# Designing an antibody Fv against an archaeal YggU-family protein

The starting design is an antibody Fv modelled against ACR, an archaeal protein of the YggU family.

Target: MKVNVRVIPNSKKEDIVIDGEKLKIHLKAKAINNEANKSLIELLSEHYNKRKSEIKIVRGLKSRNKVVKIL

Starting design: VH: EVQLQQSGTVLARPGASVKMSCKASGYTFTKDNMHWVKQRPGQGLEWIGTINPSRGWTSYNQKFKGKAKLTAVTSASTAYMEVSSLTNEDSAVYYCTRSDKETRIFFVYWGQGTSVTVSS VL: DVLMTQTPLSLPVSLGDQASISCRSSQSFFFEYLKKFLEWYLQKPGQSPKLLIYKASERASGVPDRFSGSGSGTDFTLKISRVEAEDLGVYYCFQTILAFTFGGGTKLEIK

Structure prediction before any mutation:
Amino acid sequence: MKVNVRVIPNSKKEDIVIDGEKLKIHLKAKAINNEANKSLIELLSEHYNKRKSEIKIVRGLKSRNKVVKIL
Amino acid sequence: EVQLQQSGTVLARPGASVKMSCKASGYTFTKDNMHWVKQRPGQGLEWIGTINPSRGWTSYNQKFKGKAKLTAVTSASTAYMEVSSLTNEDSAVYYCTRSDKETRIFFVYWGQGTSVTVSS
Amino acid sequence: DVLMTQTPLSLPVSLGDQASISCRSSQSFFFEYLKKFLEWYLQKPGQSPKLLIYKASERASGVPDRFSGSGSGTDFTLKISRVEAEDLGVYYCFQTILAFTFGGGTKLEIK
Repeated sequence: MKVNVRVIPNSKKEDIVIDGEKLKIHLKAKAINNEANKSLIELLSEHYNKRKSEIKIVRGLKSRNKVVKIL
Repeated sequence: EVQLQQSGTVLARPGASVKMSCKASGYTFTKDNMHWVKQRPGQGLEWIGTINPSRGWTSYNQKFKGKAKLTAVTSASTAYMEVSSLTNEDSAVYYCTRSDKETRIFFVYWGQGTSVTVSS
Repeated sequence: DVLMTQTPLSLPVSLGDQASISCRSSQSFFFEYLKKFLEWYLQKPGQSPKLLIYKASERASGVPDRFSGSGSGTDFTLKISRVEAEDLGVYYCFQTILAFTFGGGTKLEIK
């Protein structure tokens, strides 16, 4: 399953809001980087009740707009 | 034995807020995520959101973002939900329910529900 | 958004009958994966919902083998081979693709 994700960095809280078209994800990370991507994978694994290894960023590694595969 | 004990019935006025609790026992509270589900009288089930008690991460149904606020106090093994700006549409039974990371089932254990009635 | 449509809305039965409840997802483009994300719950009168089936066909612990789940693509079925009085209540399907969505429910009741 592939989902469209919009990342909003530099947030005071970390959360996911499900918009029926995409996921809007607030991260504390100040920039879109490897640590932000790690946090994103962690948050999605908790949300979908999946292992981190079952969550893959397949497009947009350096972009606020990402495509994430959930196995 | 896993148990989720929810707070008692609430009678509330329009415009007020209510904060309800879900006390967990029989497992390590921070191990698994807690979810909240709404059921209006004679209606079906609606997922509100999810909290990770260890890190405080939350996921919300867009319909309830800004309406419901999920928190947890790990020292008390208790999850909380606050529902604000109450209207008649918020009159419902609210369940807490726990996922299970071993089986990857979402709603394995359920609380008994908290009934909220908003009177005009 | 994903819509989960259950039919029938009400299913009157006699004890000992076979019962069949359908759940259809509006999520047509990802049907290969929907099976992994489909669960069935029973809410008996005055009780909290209780898990019956996960991954479309796997019975939860303590669920009798007269309950079976099946289906593929966007169409799923819960069957009860011989209805007992303890099986009465409202059945919900549930899925976690994109939005987390319950079906509208099917009430299993005595004729």

Structures and effects on binding all come from computation, not from experiment. Binder residues carry H: (heavy) or L: (light), target residues have no prefix, and numbering is sequential along each chain.

The Fv sits over a target helix and the loop that follows it. In CDR-H2, H:Arg55 forms a salt bridge with Glu42, H:Asn52 hydrogen-bonds to Glu46, and H:Trp57 rests against Glu14, Leu43 and Glu46. CDR-H3 covers Tyr48 to Arg51, while the light chain touches Met1, Ile18, His47 and Lys50. Each round modifies the reference, the best design so far.

## Round 1: L:Phe37→Trp

This substitution makes the Fv less likely to bind, by the model. The CDR-L1 phenylalanine touches only Lys50, whereas tryptophan also reaches Met1, Tyr48 and Ile70. The broader contact does not explain the loss, and the starting design remains the reference.

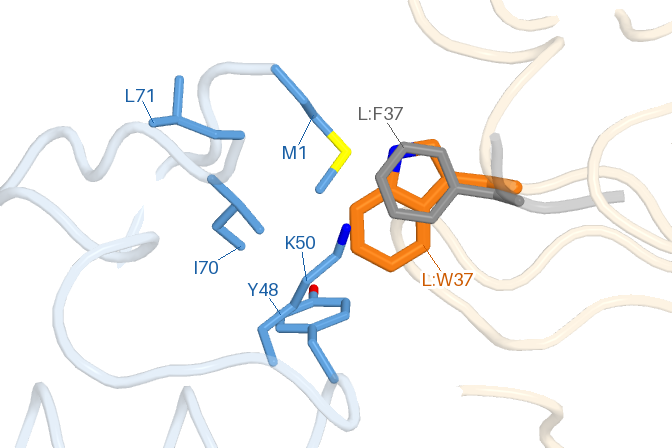
L:Phe37→Trp near Met1, Tyr48, Lys50 and Ile70, with the old side chain gray, the new one orange and target residues blue. In every panel, a dashed line is a polar contact in that particular model; the description keeps to bonds found in a majority of the models.

## Round 2: H:Ser99→Thr/H:Lys101→Arg/H:Arg104→Gln/L:Ala99→Thr

The variant is expected to be a stronger binder and becomes the reference. In CDR-H3, H:Arg104 lies close to the similarly charged Arg51, and glutamine replaces that pairing with a hydrogen bond to Glu54. H:Arg101 bonds to the backbone of Ser45 and Lys50, where lysine only grazes the target. H:Thr99 settles against Asn49, and L:Thr99 keeps alanine's contact with Ile18. Reduced repulsion and new hydrogen bonds plausibly help, but no single substitution can take the credit.

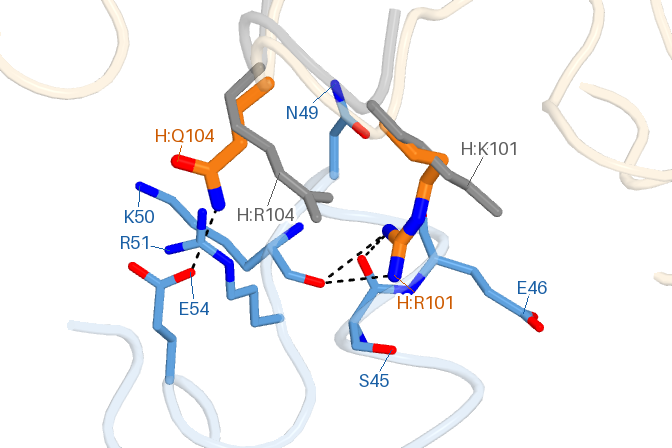
H:Arg104→Gln and H:Lys101→Arg among Ser45, Lys50, Arg51 and Glu54.

## Round 3: H:Ile105→Glu

By the model, this design is far more likely to bind, and it is carried forward. Both residues make the same backbone hydrogen bond to Asn49, so the direct contact does not account for the gain. Nearby, new bonds join H:Arg101 to Ser45, H:Gln104 to Asn49 and L:Lys36 to Lys50, although L:Thr99 leaves Ile18. An acidic residue may suit this lysine- and arginine-rich region or help seat CDR-H3.

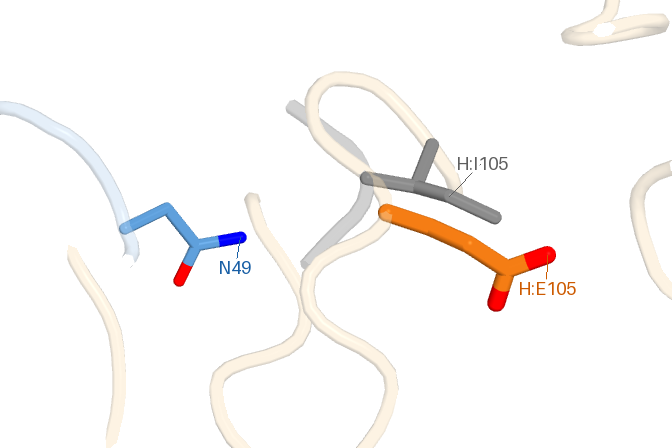
H:Ile105→Glu beside Asn49.

## Round 4: H:Gln104→Arg

Restoring arginine is expected to give a weaker binder, so glutamine stays. Glutamine hydrogen-bonds to Asn49, Arg51 and Glu54. Arginine trades these bonds for one to the Lys50 backbone and again brings a positive charge next to Arg51. This isolated change suggests that a neutral polar side chain fits better here.

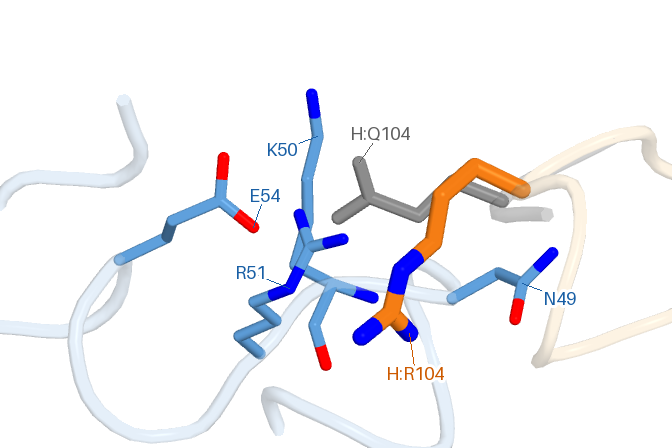
H:Gln104→Arg with Asn49, Lys50, Arg51 and Glu54.

## Round 5: H:Ser59→Asp/H:Thr99→Leu/H:Glu105→Thr/L:Thr96→Trp

The combination is far less likely to bind, by the model, and is dropped. H:Asp59 gains a hydrogen bond to His47, and L:Trp96 lies against Tyr48 and Lys50, while H:Leu99 and H:Thr105 retain their Asn49 contacts. However, H:Trp47 leaves Ile18, and bonds from H:Arg55 to Ser39 and H:Trp57 to Glu46 disappear. Losing the glutamate may contribute, though its share cannot be separated.

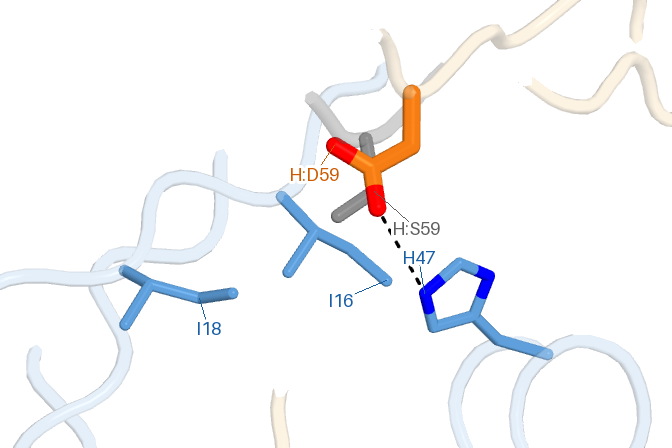
H:Ser59→Asp near Ile16, Ile18 and His47.

## Round 6: L:Leu98→Val

A weaker binder is expected, and the reference stands. This CDR-L3 leucine touches Glu21 and Leu23, but the shorter valine reaches only Glu21. Losing that hydrophobic contact may outweigh the packing gained elsewhere.

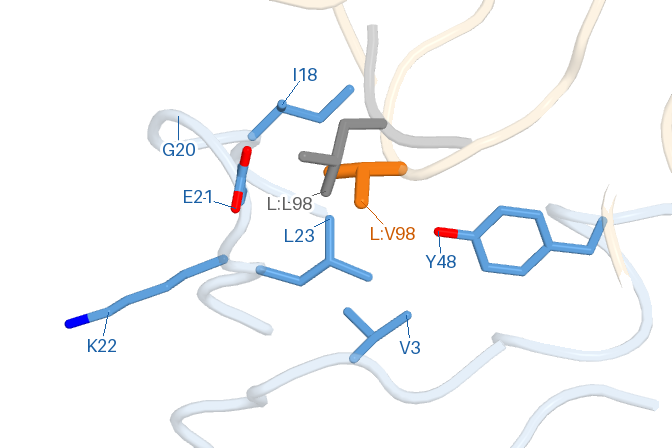
L:Leu98→Val near Glu21 and Leu23.

## Round 7: L:Ile97→Thr

With threonine, the Fv is more likely to bind, by the model, and this becomes the reference. Either residue touches Met1 and bonds through its backbone to Tyr48. Elsewhere, H:Ser59 gains contact with Ile16 and H:Arg55 loses its bond to Ser39. A smaller, more polar side chain may fit more comfortably, but the contacts offer no clear explanation.

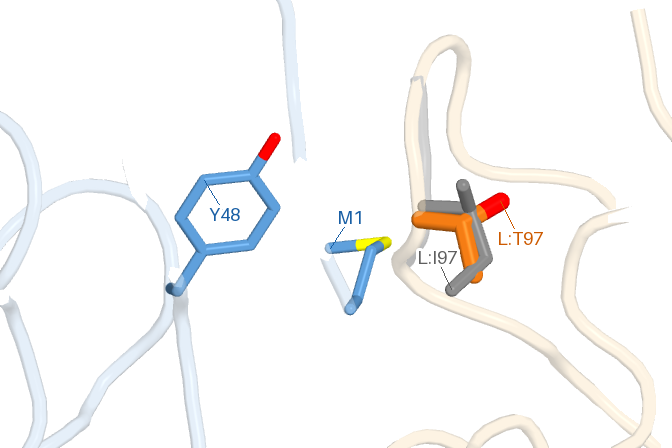
L:Ile97→Thr beside Met1 and Tyr48.

## Round 8: H:Asn33→Gln/H:Arg55→Lys/H:Ser59→Tyr/L:Lys55→Thr

This set is expected to be a much weaker binder and is not kept. H:Gln33 loses asparagine's bond to the Glu46 backbone. Arginine at H:55 bridges Glu14, Glu42 and Glu46, whereas lysine retains only Glu42. H:Tyr59 spreads over Ile16, Ile18, Leu23 and His47, but H:Trp47 leaves Ile18 and H:Trp57 loses its bond to Glu46. L:Thr55 gives up a marginal Lys50 contact. Erosion of the network around Glu46 is a plausible cause.

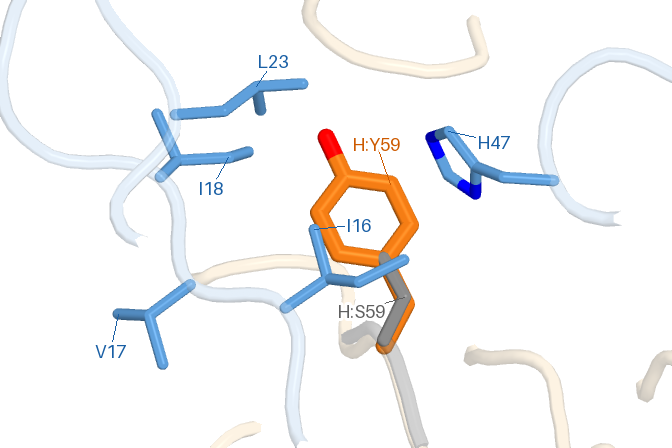
H:Ser59→Tyr among Ile16, Ile18, Leu23 and His47.

## Round 9: L:Phe100→Gln

The model makes this variant less likely to bind, so phenylalanine is retained. Its CDR-L3 ring rests against His47, which glutamine scarcely reaches. H:Phe106 also loses contact with Tyr48, suggesting that the ring supports a cluster of aromatic residues.

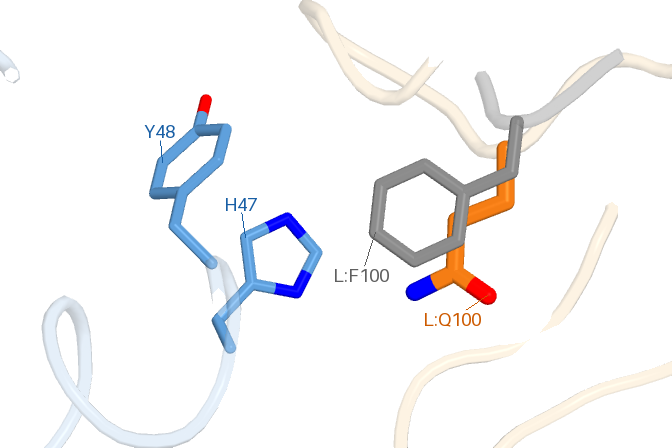
L:Phe100→Gln with His47 and Tyr48.

## Round 10: H:Asn52→Leu/H:Phe106→Val/L:Tyr33→Leu/L:Phe100→Gln

These substitutions leave the Fv far less likely to bind, by the model, and are discarded. The variant cannot be placed reliably on the target, so its contacts are unknown. In the reference, H:Asn52 bonds to Glu46, and the three aromatic residues cover Met1, His47, Tyr48 and Asn49. Removing them together probably costs too much support.

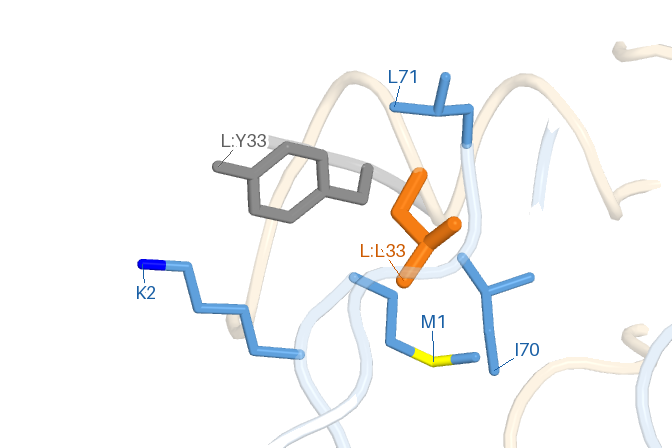
L:Tyr33→Leu near Met1, with the variant laid onto the earlier design's pose.

## Round 11: H:Asn52→Ser/H:Arg55→Asn/L:Tyr33→Asp/L:Phe37→Tyr

The result is expected to be a far weaker binder, leaving the reference in place. H:Ser52 loses the hydrogen bond to Glu46, and H:Asn55 replaces arginine's salt bridges with a hydrogen bond to Glu14. L:Asp33 lets go of Met1. L:Tyr37 bonds to the backbone of Ile70 and Leu71 but loses Tyr48. A weakened hold on the acidic patch may again be responsible.

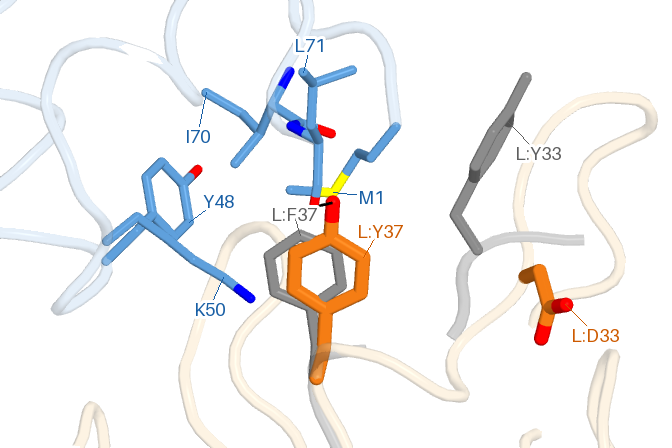
L:Phe37→Tyr and L:Tyr33→Asp near Met1, Tyr48, Lys50, Ile70 and Leu71.

## Round 12: H:Ser54→Arg

By the model, binding is about as likely as before, and the substitution is not adopted. Serine makes no lasting contact, whereas arginine forms salt bridges with Glu42 and Glu46. Its neighbour H:Arg55 loses Glu46, so the two arginines may simply be competing for partners.

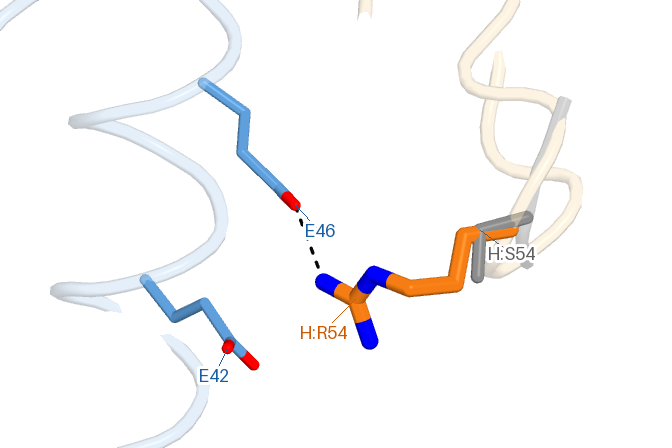
H:Ser54→Arg with Glu42 and Glu46.

## Round 13: L:Phe31→Ser

Expected binding strength is essentially unchanged, and the reference stays. Neither residue at this CDR-L1 position contacts the target consistently, which probably explains why the ring is dispensable.

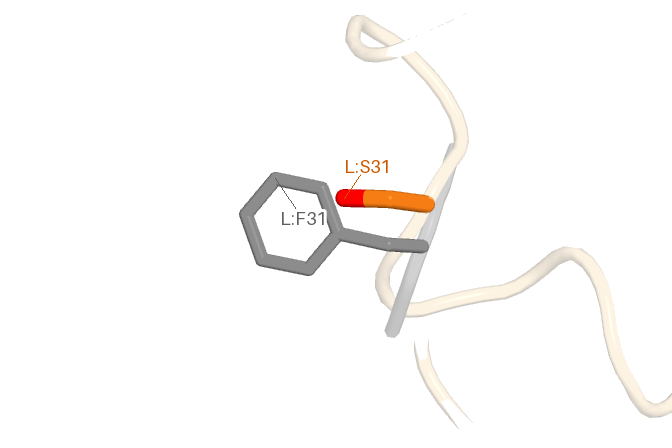
L:Phe31→Ser, with no target residue close enough to draw.

## Round 14: L:Glu32→Asp

The variant is about equally likely to bind, by the model, and is set aside. The substitution preserves the charge, and neither side chain engages the target steadily.

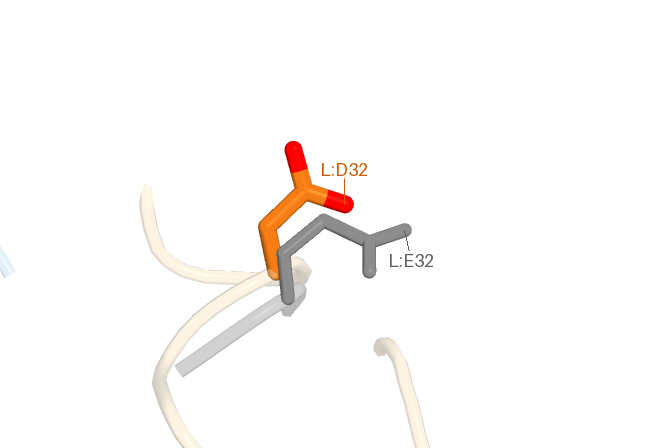
L:Glu32→Asp, with no target residue within drawing range.

## Round 15: L:Phe29→Leu/L:Phe30→His/L:Tyr33→Trp/L:Leu98→Ile

A binder of similar strength is expected, so the reference is kept. L:Leu29 loses Glu21, L:His30 loses Met1, and L:Trp33 only brushes Met1 and Lys69. L:Ile98 keeps Glu21 and exchanges Leu23 for Val3. These CDR-L1 contacts appear peripheral, and isoleucine may supply hydrophobic contact that valine could not, although compensating effects remain possible.

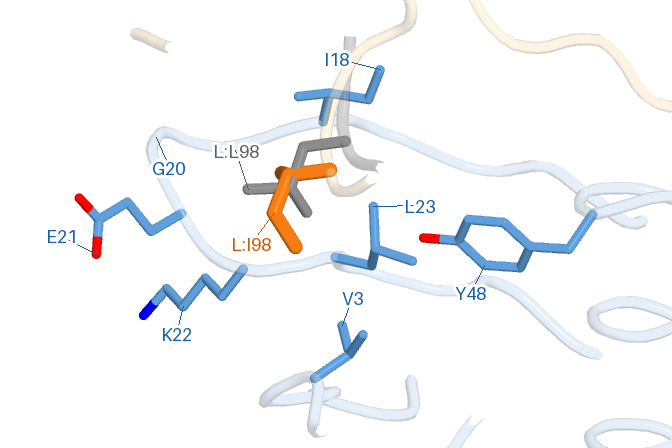
L:Leu98→Ile near Val3, Glu21 and Leu23.

## Round 16: L:Phe29→Tyr

The modelled likelihood of binding hardly moves, and phenylalanine stays. Tyrosine exchanges the Glu21 contact for glancing ones with Lys2 and Asn4, further suggesting that this position contributes little.

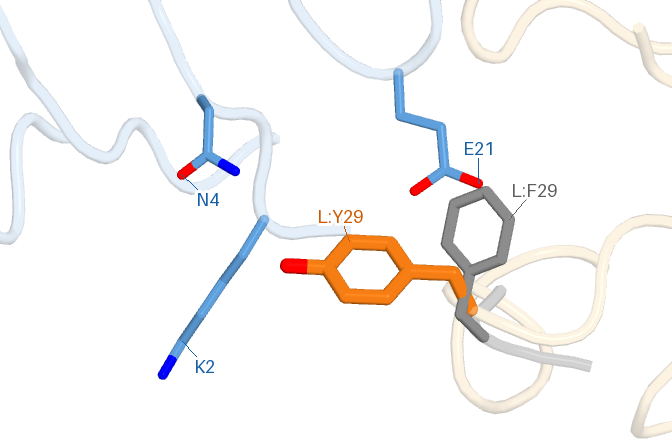
L:Phe29→Tyr near Lys2, Asn4 and Glu21.

## Round 17: H:Arg55→His/H:Arg101→Tyr/L:Lys36→Phe/L:Thr97→Lys

The design is far less likely to bind, by the model, and is not carried forward. No dependable binding orientation emerges. The substitutions remove the arginine that bridges the acidic patch and the one that bonds to Ser45 and Lys50. They also alter residues whose backbones bond to Lys50 and Tyr48. Any of these could contribute.

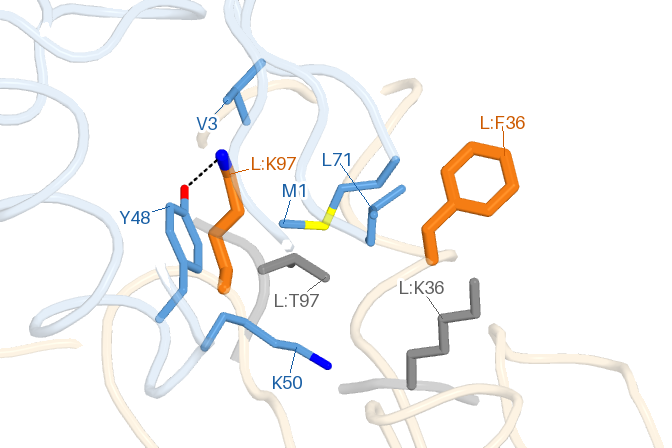
L:Thr97→Lys and L:Lys36→Phe near Met1, Tyr48 and Lys50.

## Final design

The best design comes from round 7 and carries H:Ser99→Thr/H:Lys101→Arg/H:Arg104→Gln/H:Ile105→Glu/L:Ile97→Thr/L:Ala99→Thr. It has a confidently predicted interface and is expected to be a much stronger binder than the start.

Final sequence: VH: EVQLQQSGTVLARPGASVKMSCKASGYTFTKDNMHWVKQRPGQGLEWIGTINPSRGWTSYNQKFKGKAKLTAVTSASTAYMEVSSLTNEDSAVYYCTRTDRETQEFFVYWGQGTSVTVSS VL: DVLMTQTPLSLPVSLGDQASISCRSSQSFFFEYLKKFLEWYLQKPGQSPKLLIYKASERASGVPDRFSGSGSGTDFTLKISRVEAEDLGVYYCFQTTLTFTFGGGTKLEIK

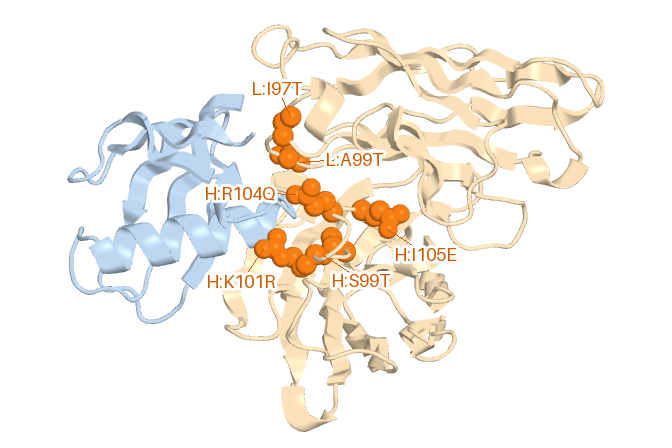
The final complex, with the target pale blue, the binder pale orange and side chains changed from the start as orange spheres.

## What the predictions favor

Along Asn49 to Glu54, the predictions favor a polar CDR-H3, with acidic H:Glu105 and neutral H:Gln104. H:Arg101 adds backbone-directed hydrogen bonds, though its benefit is not isolated.

At the acidic patch of Glu14, Glu42 and Glu46, they favor keeping positively charged H:Arg55 and the hydrogen bonds of H:Asn33, H:Asn52 and H:Trp57. This evidence comes from combined substitutions, and an extra arginine at H:54 brings no predicted gain.

In the light chain, they favor aromatic L:Phe100 against His47, a hydrophobic residue larger than valine at L:98, small polar L:Thr97, and phenylalanine over tryptophan at L:37. Positions L:29, L:31 and L:32 tolerate the changes tried.

The predictions argue against placing a positive charge at H:104 beside Arg51, stripping the aromatic cover from His47 and Tyr48, or adding bulky contacts at the expense of the Glu46 network.